The target is an MCBG-like protein from Bacteroidota, and the sequence used here may be one domain of it. The binder is a 90-residue minibinder built from helices.

Target sequence: MMVYQEDQEFQKVDYTEKGFPQGSYESCTFIDCNFSNTDLSTCNFTDCDFKGCNLGMAKLSNTVLNDVRFNECKLLGLHFEDSNRVLFSVKFKKSNLHLSCFYQLKMKQTSFLECQLEEVDFTETDLTSAVFEQCNLAGAVFDNTILEKANFCSSFNFQINPNQNKMKQAQFSRTELAGLLGSFPIKIV

Starting design: MEDLQERIAVLKWLPYKLISRDINPKKRKHLVKQIKRRIRILEKRLDKNPDDEEKELYRRYFDFFRLIVEAFEDSDEPVEEVLKEIIKKI

Here is the predicted structure of the unmutated complex.
Amino acid sequence: MMVYQEDQEFQKVDYTEKGFPQGSYESCTFIDCNFSNTDLSTCNFTDCDFKGCNLGMAKLSNTVLNDVRFNECKLLGLHFEDSNRVLFSVKFKKSNLHLSCFYQLKMKQTSFLECQLEEVDFTETDLTSAVFEQCNLAGAVFDNTILEKANFCSSFNFQINPNQNKMKQAQFSRTELAGLLGSFPIKIV
Amino acid sequence: MEDLQERIAVLKWLPYKLISRDINPKKRKHLVKQIKRRIRILEKRLDKNPDDEEKELYRRYFDFFRLIVEAFEDSDEPVEEVLKEIIKKI
């Protein structure tokens, strides 16, 4: 059964037991809801806010995430590459995306603000003009990634091979430049 | 540790994506690389926790996942044919 919800607020709902009603949610806000291991496949979220939610290990097969904001969310191990790629537009703030994947997504101008991005996979992702503000990128994978004009100035722990990524006009802080030199057999003091 | 359990939970799901009907050779190669990297990282973390009661169980999972990944690593064969080869080995 497919539901349609518009302009609704859902607070402290636990969807892990009975599941999440599949359907379309437009301009809805989810506050402190638990979607852990929940099947969100084929759901349409348009102009939605997730605040303080746990979506760890949720299934996103053909899920629409169009103009969606995640604030203070746990987004462990999510396969965003399984979502609808045409209608994909997201923003992340103060969220933990550990082990998530954005393989081959078009994410121009996407904002990651104060996020934990440990071991996130950005292989072949288009991050042109994306902003990584105060993000922890330890172990994040950048392989054949488009990073032209991307801003990493306030982010840290990244390792990005300039010979494997498109980095024209990408911005980095002087204090974190060592993260661009990991492929060289040098010692940095 | 919660971090170790989270990594294992994510890893357990990844090999099932290799048998997806929608997987093409390029996606297969990317997924193989991803799985191998996560196994290697997990093995190093287990070696640093010698008193973990579940260490041997996790190593058996990793050996099984590695068998699956190696069957797909350089193969352009359809998923069904690769699965037949895996079944012959067990």
């Amino acid at each position: 059964m497919m539901v349609y919800q518009e302009d609704q607020e859902f607070q402290k709902v636990d969807y892990t037991e009975k599941g999440f009603p599949q359907g379309s949610y437009e301009s809805c806000t989810f506050i402190d809801c638990n979607f852990s291991n929940t099947d969100l496949s084929t759901c349409n979220f348009t102009d939605c806010d997730f605040k303080g939610c746990n979506l760890g290990m949720a299934k996103l097969s053909n899920t629409v995430l169009n103009d969606v904001r995640f604030n203070e969310c746990k987004l462990l191990g999510l396969h965003f590459e399984d979502s609808n790629r045409v209608l994909f537009s997201v923003k992340f703030k103060k969220s933990n995306l550990h082990l998530s994947c954005f393989y081959q997504l078009k994410m121009k101008q996407t904002s990651f603000l104060e996020c934990q991005l440990e071991e996130v996979d950005f292989t072949e992702t288009d991050l042109t003009s994306a902003v990584f503000e105060q993000c922890n990128l330890a172990g994040a994978v950048f392989d054949n990634t488009i990073l032209e004009k991307a801003n990493f100035c306030s982010s840290f722990n990244f390792q990005i091979n300039p010979n494997q990524n498109k980095m024209k006009q990408a911005q980095f802080s002087r204090t974190e430049l060592a993260g661009l030199l990991g492929s060289f057999p040098i010692k940095i003091v | 540790m919660e971090d170790l359990q989270e990594r294992i939970a994510v890893l357990k799901w990844l090999p099932y994506k290799l048998i997806s009907r929608d997987i093409n050779p390029k996606k297969r190669k990317h997924l193989v690389k991803q799985i191998k990297r996560r196994i290697r990282i997990l093995e190093k973390r287990l070696d640093k926790n010698p008193d973990d009661e579940e260490k041997e169980l996790y190593r058996r999972y990793f050996d099984f996942f590695r068998l699956i990944v190696e069957a797909f690593e350089d193969s352009d064969e359809p998923v069904e044919e690769v699965l037949k080869e895996i079944i012959k080995k067990i």

The starting design lays its first two helices across the target, mostly against loops. On helix 1, E6 forms a salt bridge with target K74 and packs against L76, R7 reaches H98, L99 and E119, V10 packs on M57 and L99, and K17 packs on H79 while pairing with D82. On helix 2, K26 pairs with target E124, H30 packs on Y103 and T123 and hydrogen-bonds to D121, R37 packs on V141, and R38 packs on L99 and pairs with E119. No binding has been measured for any design here; structures and effects alike are computed by a structure prediction model. Each variant is compared with the parent, the best design so far.

The first variant carries the swaps W13H and K27Q. In the parent, W13 on helix 1 only grazes target M57, and K27 on helix 2 has a similarly light contact with Y103. The pair is predicted to boost binding, and both swaps are carried forward. H13 now packs on M57, Q27 lightly touches R85 and Y103, and the unchanged Q34 gains a hydrogen bond to D121. The smaller aromatic ring of histidine may suit the spot beside M57 better, though the two swaps cannot be credited separately.

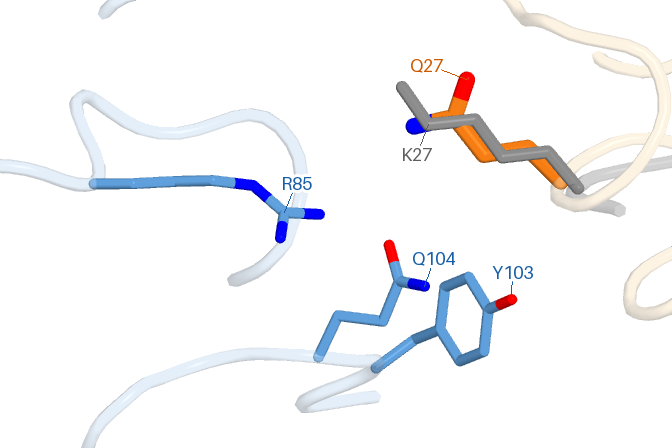
K27Q near target R85, Y103 and Q104, with the old side chain in gray, the new one in orange and the target's residues in blue. Here and below, any dashes link polar atoms that lie close in one sampled model; some don't hold up in repeat predictions, and the text doesn't count them.

The next variant combines L14N and K17F, both on helix 1. L14 has only a slight contact with target H79, whereas K17 packs on H79 and forms a salt bridge with D82. Together the swaps are predicted to diminish binding sharply, and the parent stands. The model does not place this variant reliably, so its new contacts cannot be read. One likely factor is charge: phenylalanine cannot pair with D82.

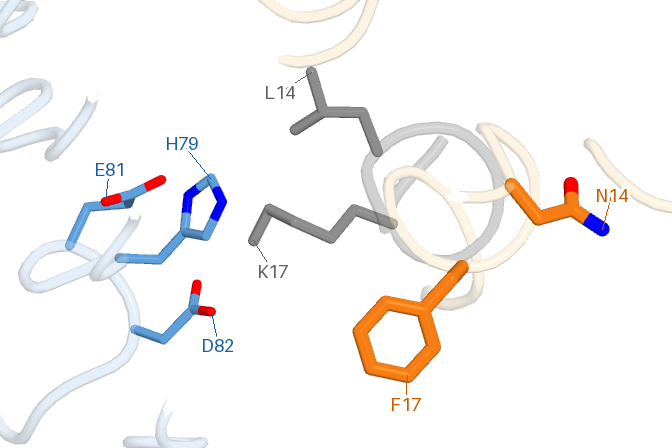
K17F and L14N near target H79, E81 and D82, with the variant laid onto the earlier design's pose.

K17F also appears with P78E. K17 has the same role as before, packing on target H79 and pairing with D82, while P78 on helix 4 has no steady contact with the target. This variant, too, is predicted to diminish binding by a wide margin, and the parent is kept. Its pose is again uncertain. The lost positive charge opposite D82 is a plausible contributor, but P78E cannot be ruled out as another.

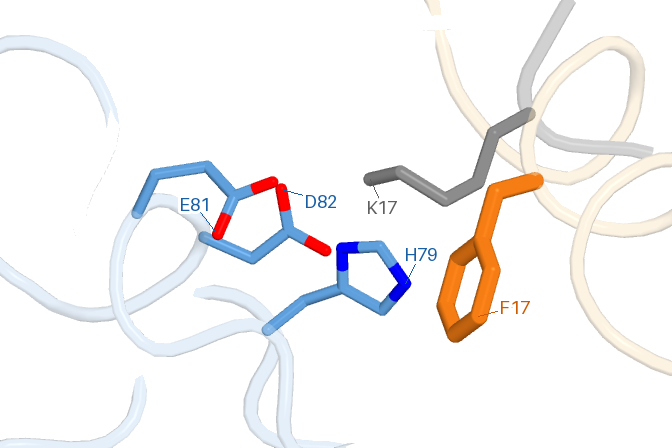
K17F near target H79, E81 and D82.

Four swaps come next: D3L, E6M, K26L and R45K. In the parent, D3 brushes target H98, E6 pairs with K74 and packs on L76, K26 pairs with E124, and R45 lightly touches E119. The set is predicted to weaken binding greatly, so the parent remains. No dependable arrangement emerges from the model. E6M and K26L each replace a charged partner in a salt bridge with a nonpolar side chain, which probably costs more than it gains.

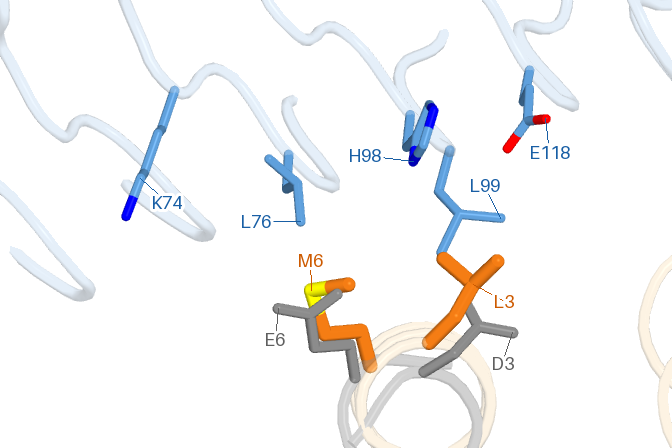
E6M and D3L near target K74, L76, H98, L99 and E118.

E6R, R7K and A9F all change helix 1. E6 pairs with target K74 and packs on L76, R7 packs on L99 and pairs with E119, and the small A9 makes slight contact with M57. A large drop in binding is predicted, and none of the swaps is kept. The variant's contacts cannot be trusted. At position 6, arginine would bring a positive charge toward the like-charged K74, a likely penalty, although the other two swaps may share in the loss.

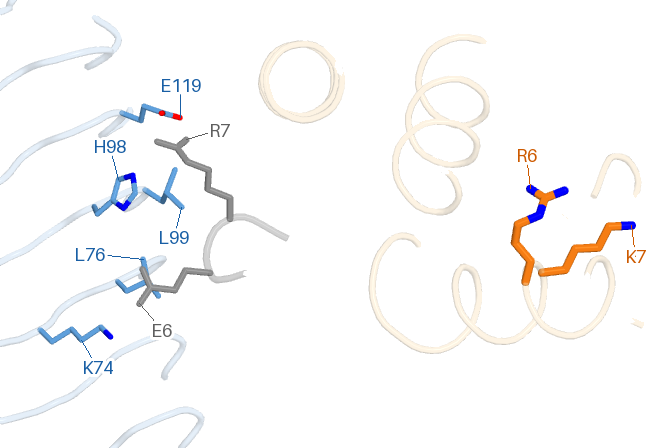
E6R and R7K near target K74, L76, H98, L99 and E119, with the variant laid onto the earlier design's pose.

Another four-part variant has V10M, Q27N, H30L and Q34K. V10 packs on target M57, L76, G77 and L99; Q27 has light contact with R85 and Y103; H30 packs on Y103 and T123 and hydrogen-bonds to D121; Q34 also hydrogen-bonds to D121. The combination is predicted to diminish binding severely, leaving the parent in place. The new interface is not resolved with any confidence. Leucine at position 30 cannot make the hydrogen bond to D121, which may be part of the problem.

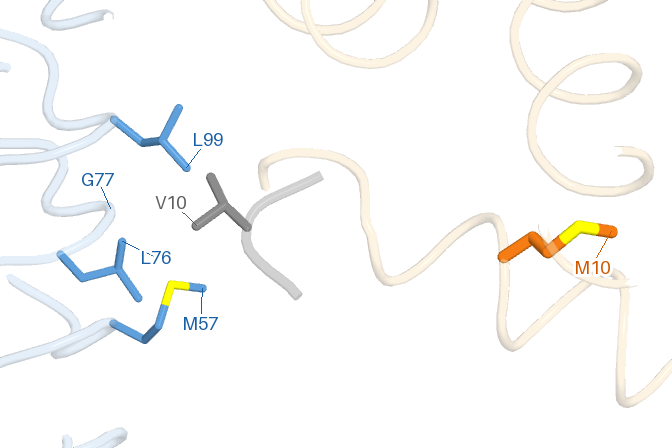
V10M near target M57, L76, G77 and L99, with the variant laid onto the earlier design's pose.

A9N and H30G touch both binding helices. A9 sits lightly against target M57, and H30 packs on Y103 and T123 while hydrogen-bonding to D121. Here again the model predicts much weaker binding, and the parent is retained. The variant's placement is too uncertain to interpret directly. Glycine has no side chain with which to replace the histidine's packing or its hydrogen bond, so H30G is a reasonable suspect, but A9N is not excluded.

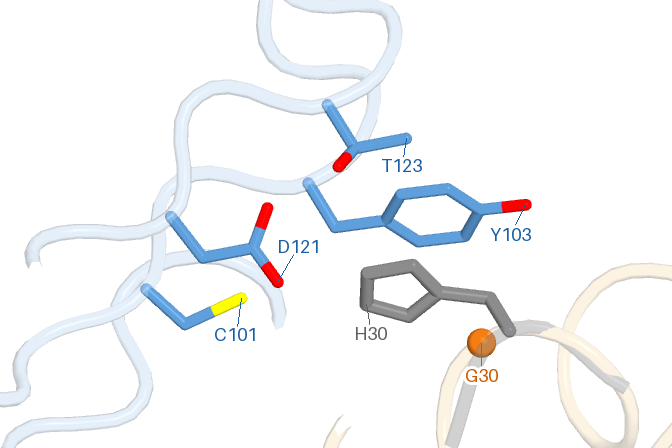
H30G near target C101, Y103, D121 and T123, with the variant laid onto the earlier design's pose.

The next set is E6N, R7Y, K26E and R37M. E6 pairs with target K74 and packs on L76; R7 packs on L99 and pairs with E119; K26 pairs with E124; and R37 pairs with D121 and packs on V141. Binding is predicted to fall steeply, and the swaps are dropped. This time the new contacts can be read. N6 keeps only the packing on L76, and M37 only that on V141. Y7 packs on H98, L99 and E119 and hydrogen-bonds to E119, but E26 now sits near the like-charged E124. Elsewhere, V10 loses its packing on L76 and G77, and R38 its hydrogen bond to the backbone of L99. The broad loss of charge pairing probably outweighs what Y7 gains.

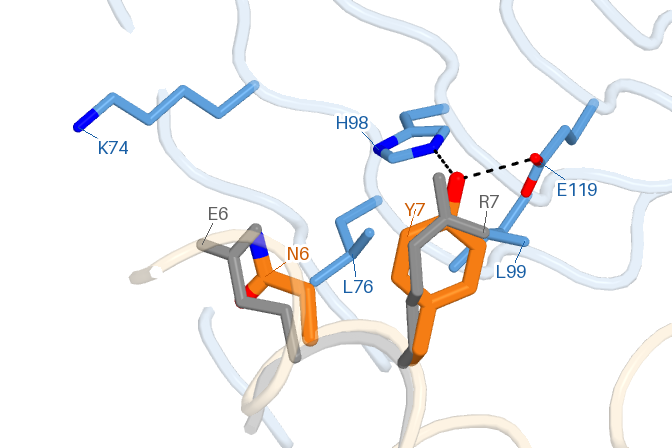
R7Y and E6N near target K74, L76, H98, L99 and E119.

S20E, I23L, Q34M and E43L follow. Of the four original residues, only Q34 has a steady contact, its hydrogen bond to target D121. The set is predicted to boost binding, and all four swaps enter the parent. M34 packs on C101 in place of that hydrogen bond, while E20, L23 and L43 make no steady contact. A nonpolar side chain may suit the surface around C101, but the contacts leave the contribution of the other three swaps open.

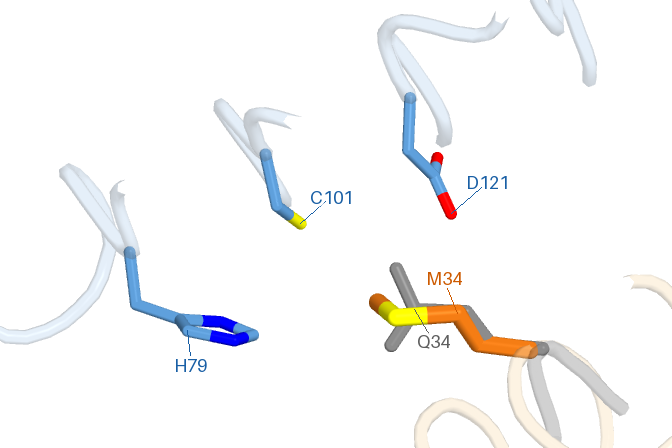
Q34M near target H79, C101 and D121.

The next variant brings together Q5I, L14D, M34R and K84R. M34 packs on target C101 and L14 lightly touches H79; Q5 and K84 have no steady contact. It is predicted to diminish binding heavily, and the parent is unchanged. The model offers no trustworthy pose. Replacing methionine with a charged arginine may give up the nonpolar contact with C101, though three other swaps are involved.

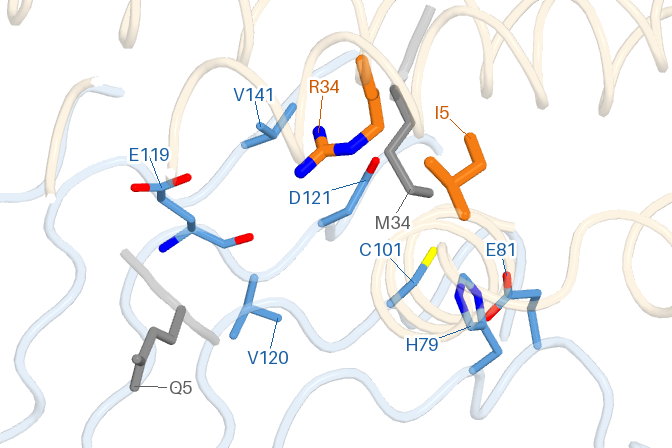
M34R and Q5I near target H79, E81, C101, E119, V120, D121 and V141, with the variant laid onto the earlier design's pose.

A9Q is then paired with K17F. A9 touches target M57 lightly, and K17 packs on H79 and pairs with D82. The variant is predicted to diminish binding, clearly but less drastically than many of the others, and is not carried forward. Its contacts are legible: Q9 still only skims M57, and F17 still packs on H79 but no longer has a salt bridge with D82. That lost charge pair is the clearest visible cost.

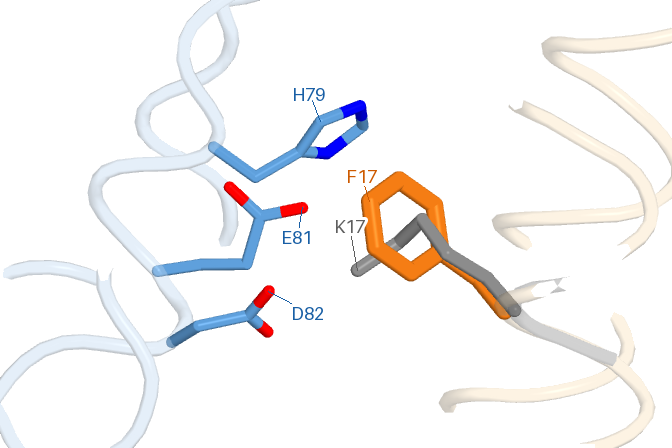
K17F near target H79, E81 and D82.

K26N and R37I both alter helix 2. K26 forms a salt bridge with target E124, and R37 packs on V141. Much poorer binding is predicted, so the parent carries on. N26 makes only slight contact with Y103, and I37 has no steady contact at all. Losing the positive charge opposite E124 probably hurts, as may losing the longer side chain's reach to V141; the two effects cannot be separated.

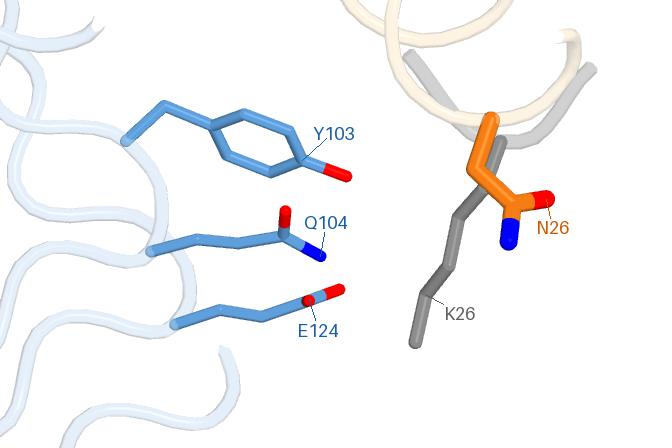
K26N near target Y103, Q104 and E124.

R45V, E77P and E80R lie away from the main contacts: none of the three original residues steadily touches the target. The variant is nevertheless predicted to boost binding, and its swaps join the parent. The new residues make no steady contacts either. The visible change is elsewhere, where E20 gains a salt bridge with target K59. This may help, but the contacts do not show how the swaps bring it about.

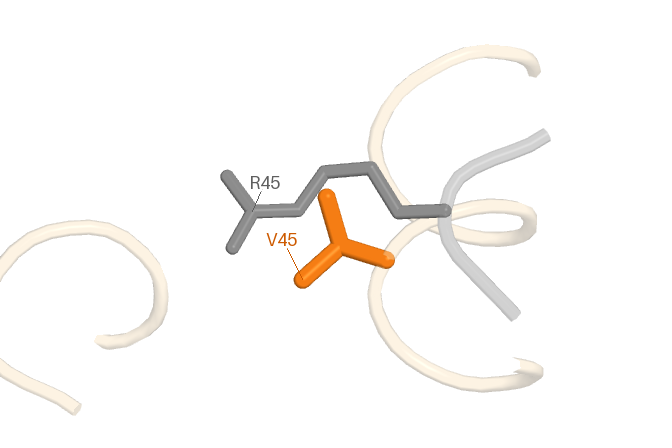
R45V, with no target residue close enough to be drawn.

R7E and Q27E each introduce a negative charge. R7 forms a salt bridge with target E119, and Q27 makes light contact with Y103. The pair is predicted to diminish binding strongly, and the parent holds. E7 hydrogen-bonds to H98 and packs on L99, E27 still only grazes Y103, and R37 picks up a salt bridge with E119. These gains seem not to compensate for putting an acid at position 7, where the parent's arginine pairs with an acidic target residue.

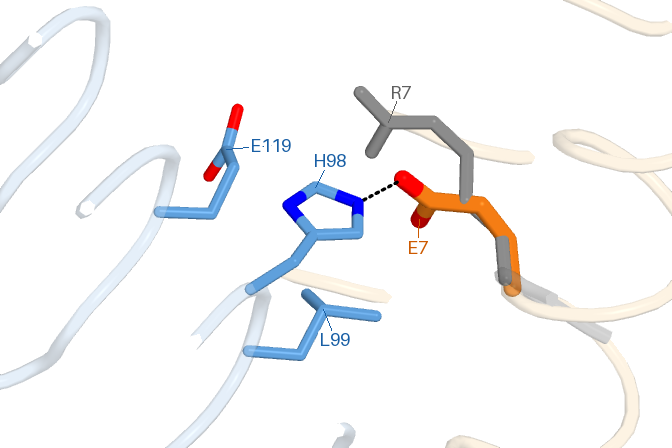
R7E near target H98, L99 and E119.

A further variant has A9V, K17E, E20R and R38I. A9 lightly touches target M57; K17 packs on H79 and pairs with D82; E20 pairs with K59; and R38 packs on L99 while its side chain hydrogen-bonds to the backbone of L99 and E119. Binding is predicted to suffer badly, and the parent is kept. The resulting contacts are unclear. K17E and E20R would each set like charges against each other, at D82 and K59, a likely though not isolated cause.

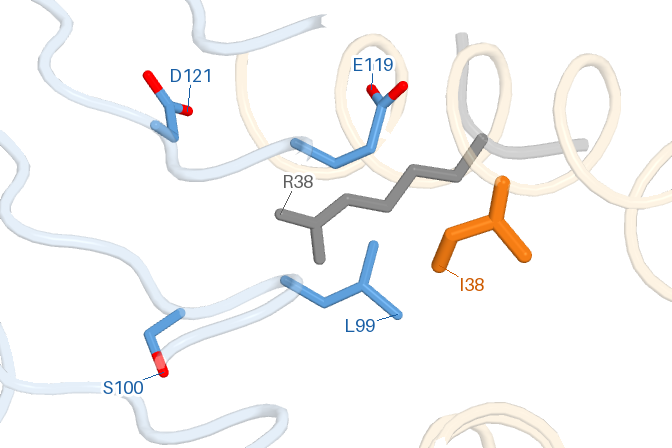
R38I near target L99, S100, E119 and D121.

L14N and K17F return, now with K33E. L14 has its faint contact with target H79, K17 packs on H79 and pairs with D82, and K33 forms a salt bridge with D143. The trio is predicted to reduce binding drastically, and the parent remains. No reliable pose is available. Two positive charges that pair with target acids are gone, and E33 would face D143 with a like charge, which plausibly adds to the loss.

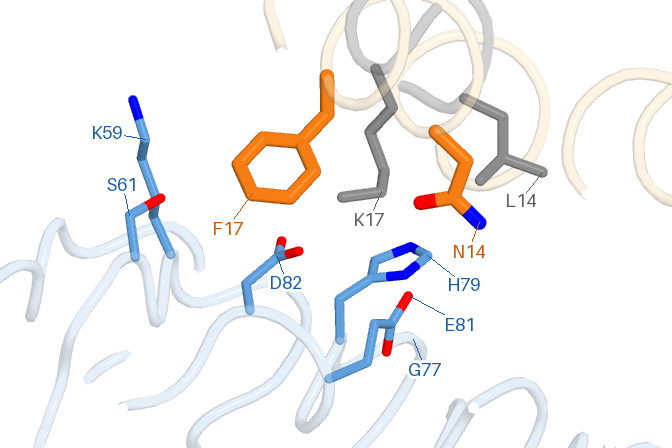
K17F and L14N near target K59, S61, G77, H79, E81 and D82, with the variant laid onto the earlier design's pose.

The best design is therefore the parent that carries W13H, K27Q, S20E, I23L, Q34M, E43L, R45V, E77P and E80R. It is predicted to bind far better than the starting design, with a confidently modelled interface.

Final design: MEDLQERIAVLKHLPYKLIERDLNPKQRKHLVKMIKRRIRILLKVLDKNPDDEEKELYRRYFDFFRLIVEAFEDSDPPVREVLKEIIKKI

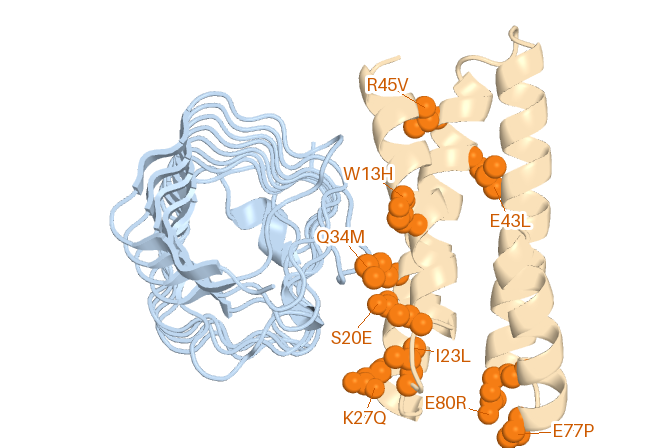
The whole final complex, with the target in pale blue, the binder in pale orange and the side chains that differ from the start as orange spheres.

The predictions favor a binder whose charges complement the target's. Positive side chains suit positions 7, 17, 26 and 33, opposite target E119, D82, E124 and D143. Position 6 favors an acid that pairs with K74 while packing on L76, and an acid at position 20 can pair with K59. Reversing these charges, or replacing them with nonpolar groups, is best avoided, although every such swap was tested alongside others.

Between the charges, the interface needs well-fitted contacts. V10 packs among M57, L76, G77 and L99, and H13 adds packing on M57. H30 combines packing on Y103 and T123 with a hydrogen bond to D121; neither leucine nor glycine appears in a successful variant there. Position 34 seems to favor methionine against C101 over lysine or arginine. Arginine remains the favored choice at 37, where it packs on V141, and at 38, where it packs on L99 and hydrogen-bonds to the target's backbone. Position 9 is best left as alanine, since no larger replacement comes with a predicted gain. Swaps away from the interface can accompany improvement too, but the contacts do not explain why, so they offer weaker guidance than the charge pairs.